# Antibody Fv variants against mRNA interferase RelE/StbE

The target was the bacterial mRNA interferase RelE/StbE: MAYQIAIKKSAIKSLAKIPEPYFSSLKEAIYGLADNPRPIGYKKLKGRDAYRIRVADYRIIYEIEDKILTIEVIAVGHRREIYE

The starting Fv, numbered sequentially along each chain: VH: QVQLQESGPGLVKPSQTLSLTCSFSGFSLSESLIGLGWIRQPSGKGLEWLAYINKDDYKDYNPSLKSRLTISKDTSKNQVSLKITSVTAADTAVYFCARVYDDIFDYWGQGTLVTVSS VL: DIQMTQSTSSLSASVGDRVTITCRASQRIRDDLAWYQQKPGKAVKLLIYYASNLESGVPSRFSGSGSGTDYTLTISSLQQEDFATYFCQQGYTDPWTFGQGTKLEIK

The predicted pose of the binder on its target:
Amino acid sequence: MAYQIAIKKSAIKSLAKIPEPYFSSLKEAIYGLADNPRPIGYKKLKGRDAYRIRVADYRIIYEIEDKILTIEVIAVGHRREIYE
Amino acid sequence: QVQLQESGPGLVKPSQTLSLTCSFSGFSLSESLIGLGWIRQPSGKGLEWLAYINKDDYKDYNPSLKSRLTISKDTSKNQVSLKITSVTAADTAVYFCARVYDDIFDYWGQGTLVTVSS
Amino acid sequence: DIQMTQSTSSLSASVGDRVTITCRASQRIRDDLAWYQQKPGKAVKLLIYYASNLESGVPSRFSGSGSGTDYTLTISSLQQEDFATYFCQQGYTDPWTFGQGTKLEIK
């Protein structure tokens, strides 16, 4: 059963600044969460009900709501530039 | 650029409380994956992680020392503090603070030596 | 707790040598492994993260490899400034743990 993907406005703005080939890889990883919200390499964040996955040096931070089959992508950023 | 600096008492007597402060610049504890950790190293020995704090005031401690450790932050001063109660000679070490990003210690201070001696 | 073992505590080598330092985890850590360089009186420096990613500003002669429980730091051509102690660290689970270190000395 597929999850709905929602992406926070700030995460959309961050994603738009990211050059290829990473932009396409990040989009693919985000939309892949619809089929598997806990893919290989996912990790729960300390002290938060949120998760992250990795694409190269980028991180996608997201929340899972299993009861309504929804994923919210909260942030996308690079390790040295994630302050957005 | 990211910089961290530890400050501490140098010498502490057994049974007292050791207080350490980490002052940092070039980043803030405002980001989701960033936190601050404390690590110590006794002379000629390995590194031991002690404690972690993040922007949400989530605190995590090495279980072997948890009952004696307290970590806190002052975001207005860009400072994080660690207290260790009831110190013994086994607590003599160089103490480091370091930025933690996604469970990796990517920037470290130079360390401060604390000696526990009567 | 995950124990990190560096089987060699001290290693002697000459400038220009290829040097390998090994690190073994007591269980699988899914490449959540970092390598650090420590010199006396200096801040500890991150070299490698996630087993094989080179930290920005670290010379390309440093590389990391391995998977599962067995990881390796390689210095392809040793330089004078590389004489230091090297530590591995797992970031997979709490408590975060370090190897005991490998001191690289000039021969």
């Amino acid at each position: 059963m597929a999850y709905q993907i929602a992406i926070k406005k700030s995460a959309i703005k961050s994603l738009a600044k990211i050059p290829e080939p990473y932009f396409s890889s990040l989009k693919e990883a985000i939309y892949g969460l619809a089929d598997n919200p806990r893919p290989i390499g996912y990790k729960k964040l300390k002290g938060r009900d949120a998760y992250r996955i990795r694409v190269a040096d980028y991180r996608i931070i997201y929340e899972i709501e299993d009861k309504i089959l929804t994923i919210e992508v909260i942030a996308v950023g690079h390790r040295r530039e994630i302050y957005e | 650029q990211v910089q961290l600096q530890e400050s501490g008492p140098g010498l502490v007597k057994p049974s007292q409380t050791l207080s350490l402060t980490c002052s940092f610049s070039g980043f803030s504890l405002s980001e989701s994956l960033i936190g601050l950790g404390w690590i110590r190293q006794p002379s000629g020995k390995g590194l031991e992680w002690l404690a972690y704090i993040n922007k949400d005031d989530y605190k995590d401690y090495n279980p072997s020392l948890k009952s004696r450790l307290t970590i806190s932050k002052d975001t207005s001063k860009n400072q994080v503090s660690l207290k260790i109660t009831s110190v013994t000679a086994a607590d003599t070490a160089v103490y480091f603070c370091a930025r933690v990003y996604d469970d990796i210690f990517d920037y470290w201070g130079q360390g401060t030596l604390v000696t526990v001696s009567s | 707790d995950i124990q990190m073992t560096q089987s060699t505590s001290s290693l002697s080598a000459s400038v220009g040598d290829r040097v390998t330092i090994t690190c073994r985890a007591s269980q699988r850590i899914r490449d959540d492994l970092a390598w650090y360089q420590q010199k006396p009186g200096k801040a500890v420096k991150l070299l490698i993260y996630y087993a094989s990613n080179l930290e920005s500003g670290v010379p390309s002669r440093f590389s990391g490899s391995g998977s599962g429980t067995d990881y390796t730091l390689t210095i392809s051509s040793l330089q004078q400034e590389d004489f230091a102690t090297y530590f591995c660290q797992q970031g997979y689970t709490d408590p975060w743990t370090f190897g005991q270190g490998t001191k690289l000395e000039i021969k």

All structures and binding effects described here were predicted by computation, and none was measured.

## The heavy-chain loops

Heavy Tyr58Phe was predicted to impair binding. The tyrosine had rested against target Lys46 and Gly47, and the mutant could not be placed reliably on the target. Only a hydroxyl was removed, which suggests that it mattered, although the contacts did not show how.

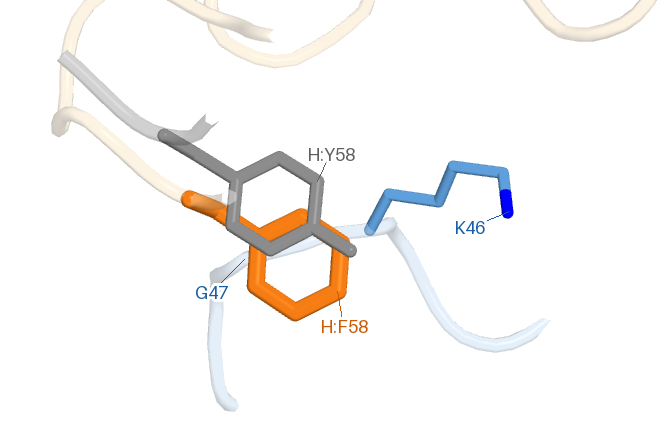
Heavy Tyr58Phe beside target Lys46 and Gly47, with the old side chain gray, the new one orange and target residues blue. Only one of the repeated predictions is pictured each time, with dashes for its possible hydrogen bonds; only those that persist from model to model count as bonds in the text.

Predicted affinity was lower for heavy Glu31Thr/Tyr101Ile. Heavy Glu31 had lain against target Ile82 and Tyr83, and heavy Tyr101 against target Arg79. The shorter, branched replacements may have fitted these helical residues poorly, but no dependable complex emerged to confirm it.

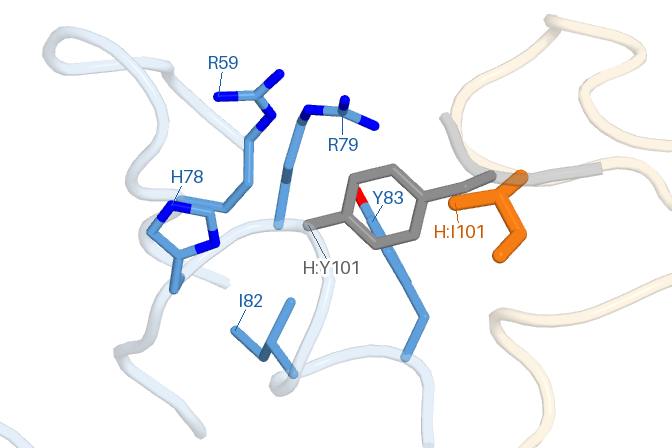
Heavy Tyr101Ile near target Arg59, Arg79, Ile82 and Tyr83.

## Both chains at the target's strands

With heavy Leu33Phe/light Glu55Gln, the modelled interaction got far weaker, and its geometry was uncertain. The leucine had nestled against target Leu45, Arg59 and Ile61, while the glutamate formed salt bridges with target Arg79 and Arg80. Crowding by the ring, loss of the charge, or both could have been responsible.

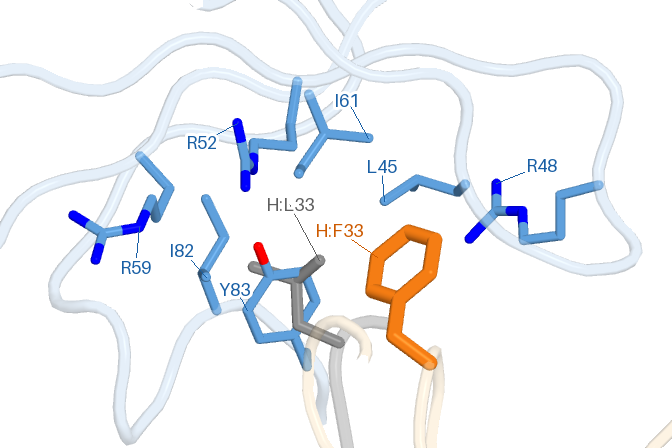
Heavy Leu33Phe among target Leu45, Arg59 and Ile61.

Light Asp32Glu/Tyr49Asn was favored by the calculation and became the working design. Light Asp32 had formed salt bridges with target Lys43 and Arg54; the longer glutamate lay along Lys43 and paired with both it and target Arg52. Heavy Asp102 also gained a bridge to that lysine. Light Asn49 gave up the tyrosine's hydrogen bond to target Asp57 and only grazed the surface. The glutamate's reach was thus the likelier cause, though neither swap was tested alone.

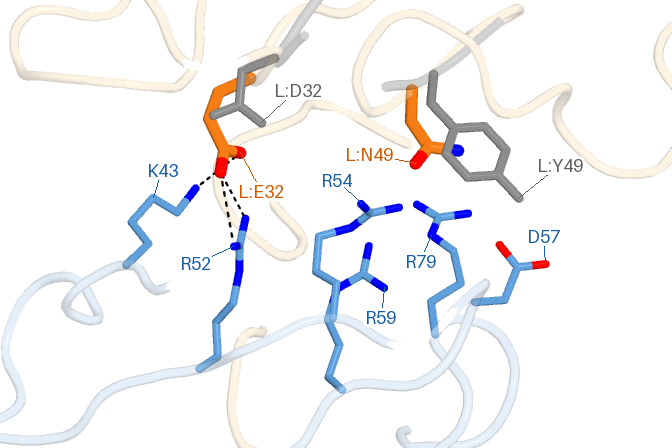
Light Asp32Glu/Tyr49Asn with target Lys43, Arg52, Arg54 and Asp57.

## The CDR-H1 edge

Predicted affinity decreased with heavy Glu31Ser/light Arg30Asn. The serine hydrogen-bonded to the backbone of target Tyr83, a residue the glutamate had leaned on, while light position 30 still only brushed target Tyr42. The Fv shifted: heavy Leu33 left target Arg59 and Ile61 for Tyr83, a move that may have outweighed new contacts made by heavy Tyr101.

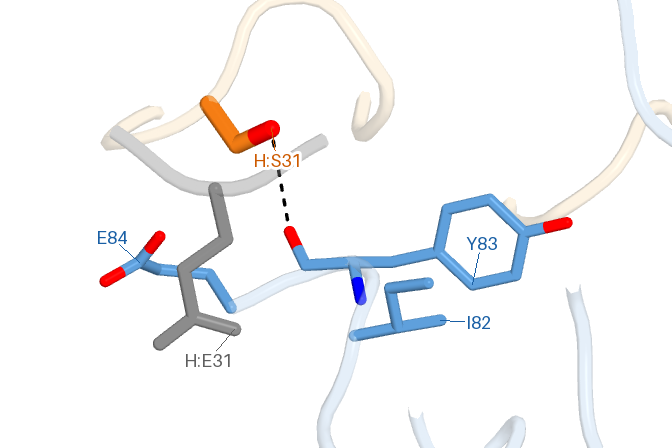
Heavy Glu31Ser near target Ile82, Tyr83 and Glu84.

Heavy Gly26Asn left predicted affinity essentially unchanged and was not kept. Neither residue made a lasting contact with the target, consistent with a position outside the interface.

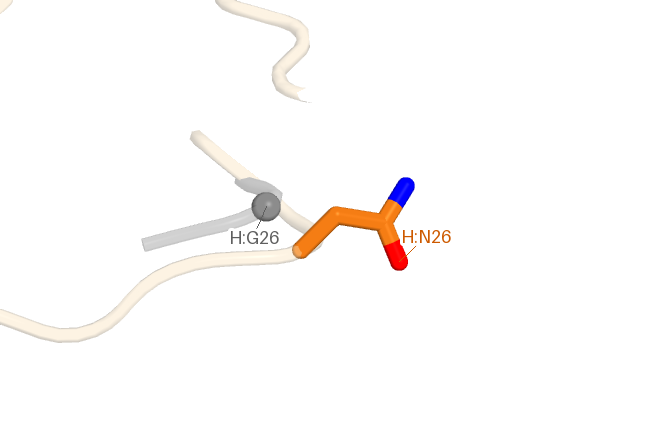
Heavy Gly26Asn, with no target residue close enough to draw.

## Around CDR-H2 and CDR-H3

The calculation strongly disfavored heavy Tyr52Leu. The tyrosine had lain against target Lys46, and without it the Fv found no well-defined position. A flat ring can support a lysine's long hydrocarbon stem, which branched leucine probably did less well.

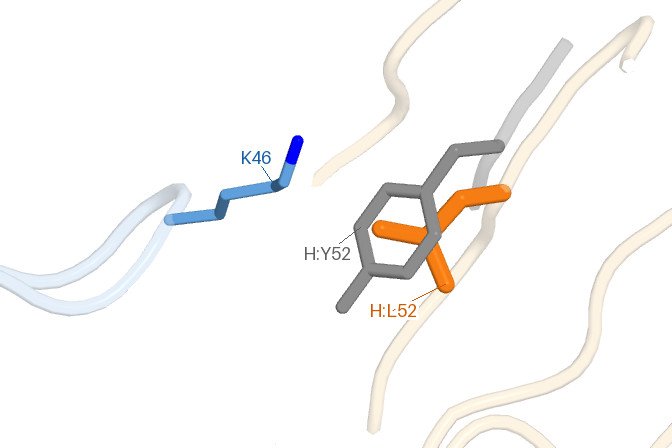
Heavy Tyr52Leu beside target Lys46.

For heavy Gly26Arg/Asp102Tyr, predicted affinity was far lower, with no trustworthy model of the complex. Heavy Asp102 had formed salt bridges with target Lys43, Arg52 and Arg59, whereas heavy Gly26 had no steady partner. Removing the acid from this basic cluster was the likelier cause, although the added arginine could have contributed.

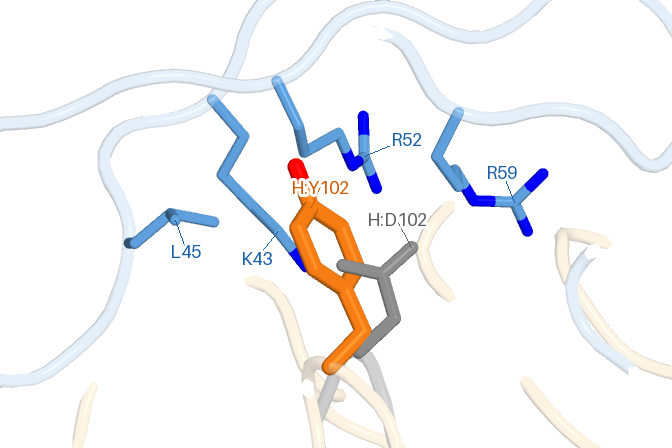
Heavy Asp102Tyr, laid onto the earlier design's pose, with target Lys43, Arg52 and Arg59.

The modelled interaction got weaker with heavy Tyr101Gln/light Tyr92Gln. Heavy Gln101 sat against target Tyr83 instead of Arg79, and light position 92 remained at the fringe of target Lys43. As the Fv moved, heavy Asp102 lost its bridge to Lys43, and heavy Leu33 traded target Arg59 for Arg48 and Tyr83. The heavy-chain ring may have helped hold these loops in place.

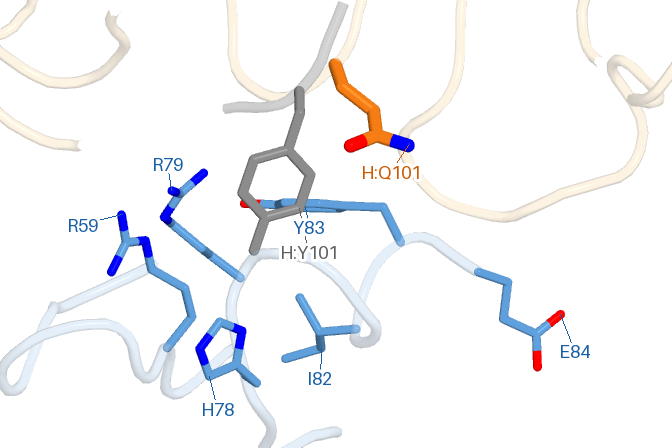
Heavy Tyr101Gln near target Arg59, Arg79 and Tyr83.

Heavy Phe27Leu/Tyr52His was predicted to impair binding severely, and the mutant's placement was unresolved. Heavy Phe27 had no persistent target contact in the working design, so suspicion fell on the smaller, more polar histidine beside target Lys46. An effect of heavy Leu27 on loop shape could not be excluded.

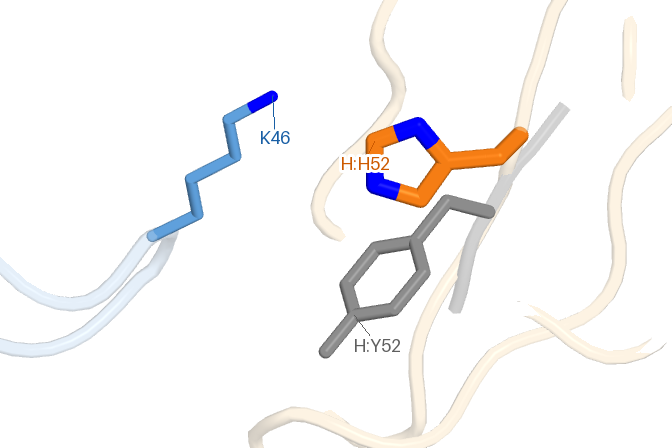
Heavy Tyr52His beside target Lys46.

## The surface around target Arg59 and Ile61

Predicted affinity increased with heavy Ser32Ile, which joined the working design. Serine had hydrogen-bonded to target Arg48; isoleucine instead fitted against that arginine and reached target Ile61 and Ile74. Covering this nonpolar patch was apparently worth more than the hydrogen bond.

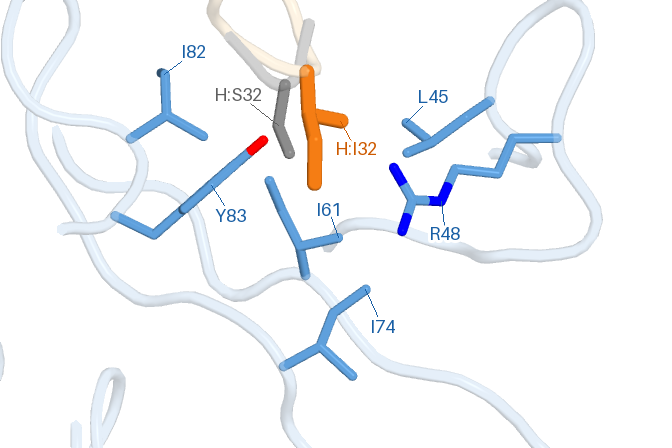
Heavy Ser32Ile with target Arg48, Ile61 and Ile74.

Heavy Tyr101Val/Asp102Phe made the modelled interaction much weaker and yielded no convincing complex. The tyrosine had covered target Arg79 and Ile82, and the aspartate had bridged target Lys43, Arg52 and Arg59. Losing both ring and charge probably undermined CDR-H3, but their shares could not be separated.

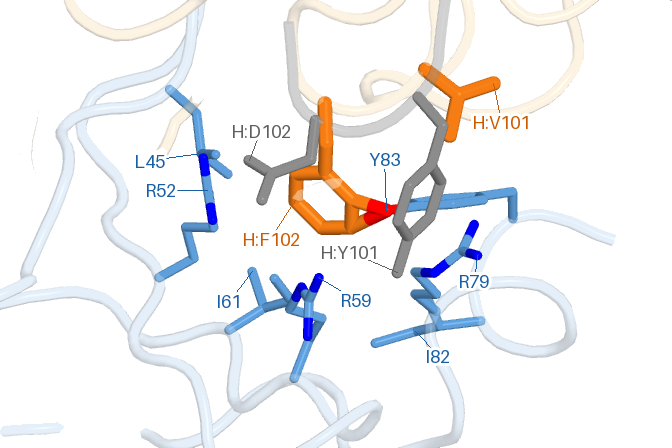
Heavy Tyr101Val/Asp102Phe near target Arg52, Arg59, Arg79 and Ile82.

The mutant heavy Leu33Tyr/light Asn49Arg had far lower predicted affinity and could not be positioned with confidence. The leucine had fitted against target Arg59 and Ile61, while the asparagine only skimmed Arg59. Tyrosine, like phenylalanine earlier, may have been too bulky, and the new arginine may have been repelled by the basic surface.

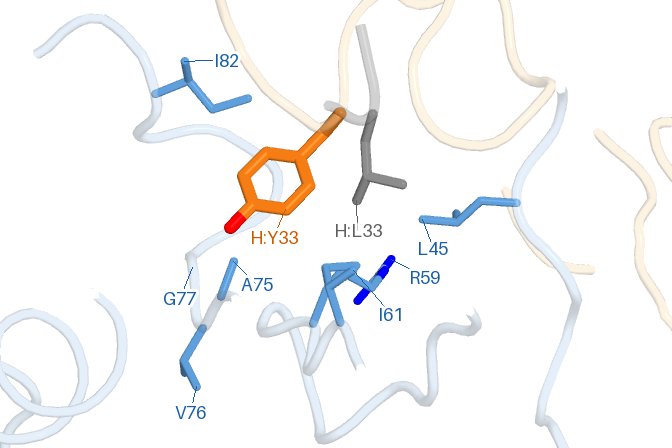
Heavy Leu33Tyr among target Leu45, Arg59 and Ile61.

## The target's lysine loop and helical patch

Light Trp96Asp was disfavored by the calculation. The tryptophan had flanked target Lys46, and the aspartate formed a salt bridge to it instead. Heavy Asp103 also engaged that lysine and heavy Asp102 gained a backbone hydrogen bond to target Lys43, but heavy Asp60 lost its bridge to Lys46. The new polar contacts apparently could not repay the loss of the ring and the original pairing.

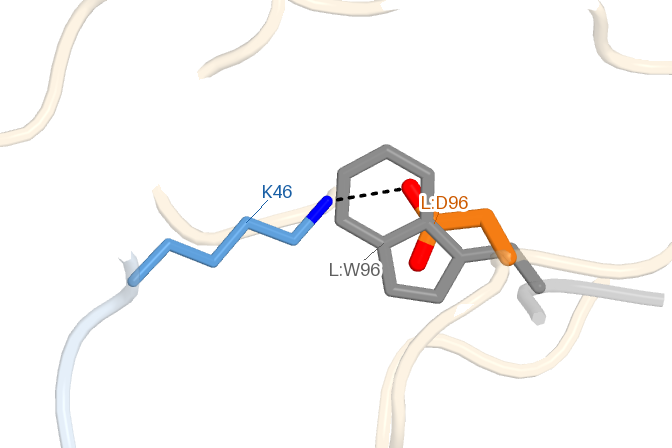
Light Trp96Asp beside target Lys46.

Heavy Glu31Trp/light Arg30Asn was predicted to improve binding, and both swaps were carried forward. Tryptophan kept the glutamate's contact with target Ile82 and extended onto target Arg59, while light Asn30 had no steady partner. Heavy Ile32 gained contact with target Leu45, heavy Arg99 hydrogen-bonded to target Tyr83, and heavy Asp106 settled against target Arg79. The same light swap had accompanied the disfavored heavy Glu31Ser, so the broad indole was the likelier source of the gain, although the backgrounds differed.

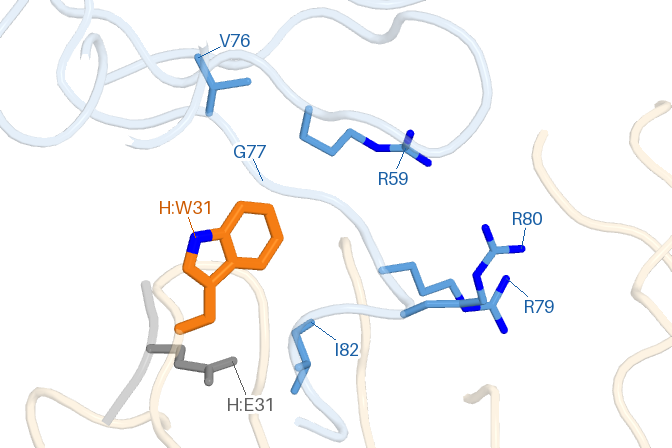
Heavy Glu31Trp near target Arg59, Arg79 and Ile82.

Predicted affinity decreased sharply with heavy Tyr52Trp/Asp103Tyr, leaving no reliable binding geometry. The tyrosine had supported target Lys46, and the aspartate had paired with target Lys43. An oversized ring at one lysine or a missing charge at the other could each explain the result.

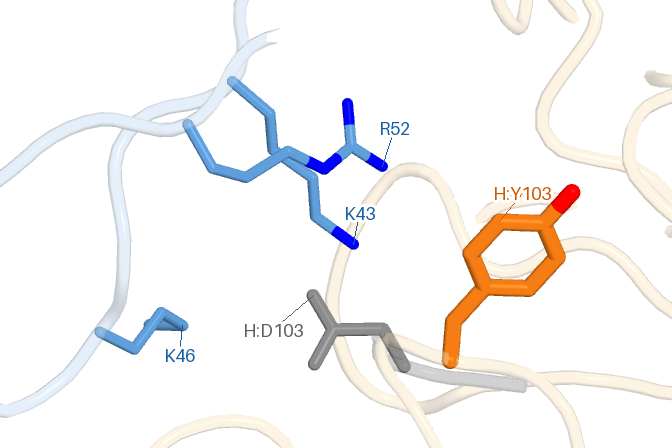
Heavy Asp103Tyr with target Lys43, Lys46 and Arg52.

## The whole interface

The best design overall carried heavy Glu31Trp/Ser32Ile and light Arg30Asn/Asp32Glu/Tyr49Asn: VH: QVQLQESGPGLVKPSQTLSLTCSFSGFSLSWILIGLGWIRQPSGKGLEWLAYINKDDYKDYNPSLKSRLTISKDTSKNQVSLKITSVTAADTAVYFCARVYDDIFDYWGQGTLVTVSS VL: DIQMTQSTSSLSASVGDRVTITCRASQRINDELAWYQQKPGKAVKLLINYASNLESGVPSRFSGSGSGTDYTLTISSLQQEDFATYFCQQGYTDPWTFGQGTKLEIK

Its predicted affinity was far higher than that of the starting Fv, and its interface was modelled with moderate confidence.

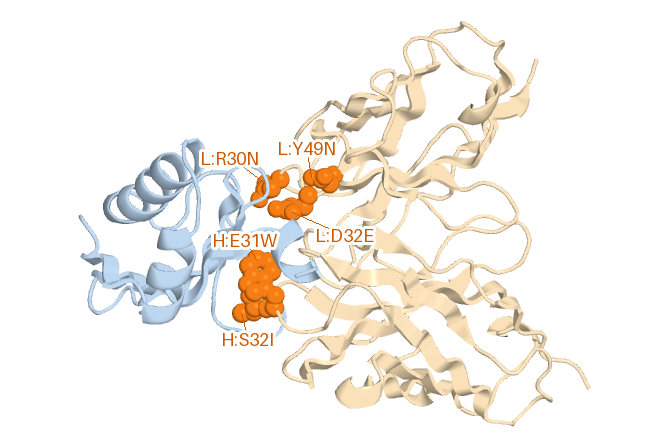
The final complex, with the target pale blue, the binder pale orange and side chains that differ from the start as orange spheres.

The predictions favored acids facing this basic target. Light Glu32 and heavy Asp102 and Asp103 served the cluster of target Lys43, Arg52 and Arg59, while heavy Asp106 and light Glu55 paired with target Arg79. Target Lys46 was best served by a mixture: acids at heavy 60 and light 94, tyrosines at heavy 52 and 58, and tryptophan at light 96.

Across target Leu45, Arg59, Ile61 and Ile82, the calculation preferred hydrophobic cover, with tryptophan at heavy 31, isoleucine at heavy 32, leucine at heavy 33 and tyrosine at heavy 101.

It disfavored changes to the rings around target Lys46, even for a new salt bridge. It also disfavored mutants that put aromatics at heavy 33, 102 or 103, replaced heavy Tyr101 or neutralized light Glu55, although those warnings all came from paired swaps.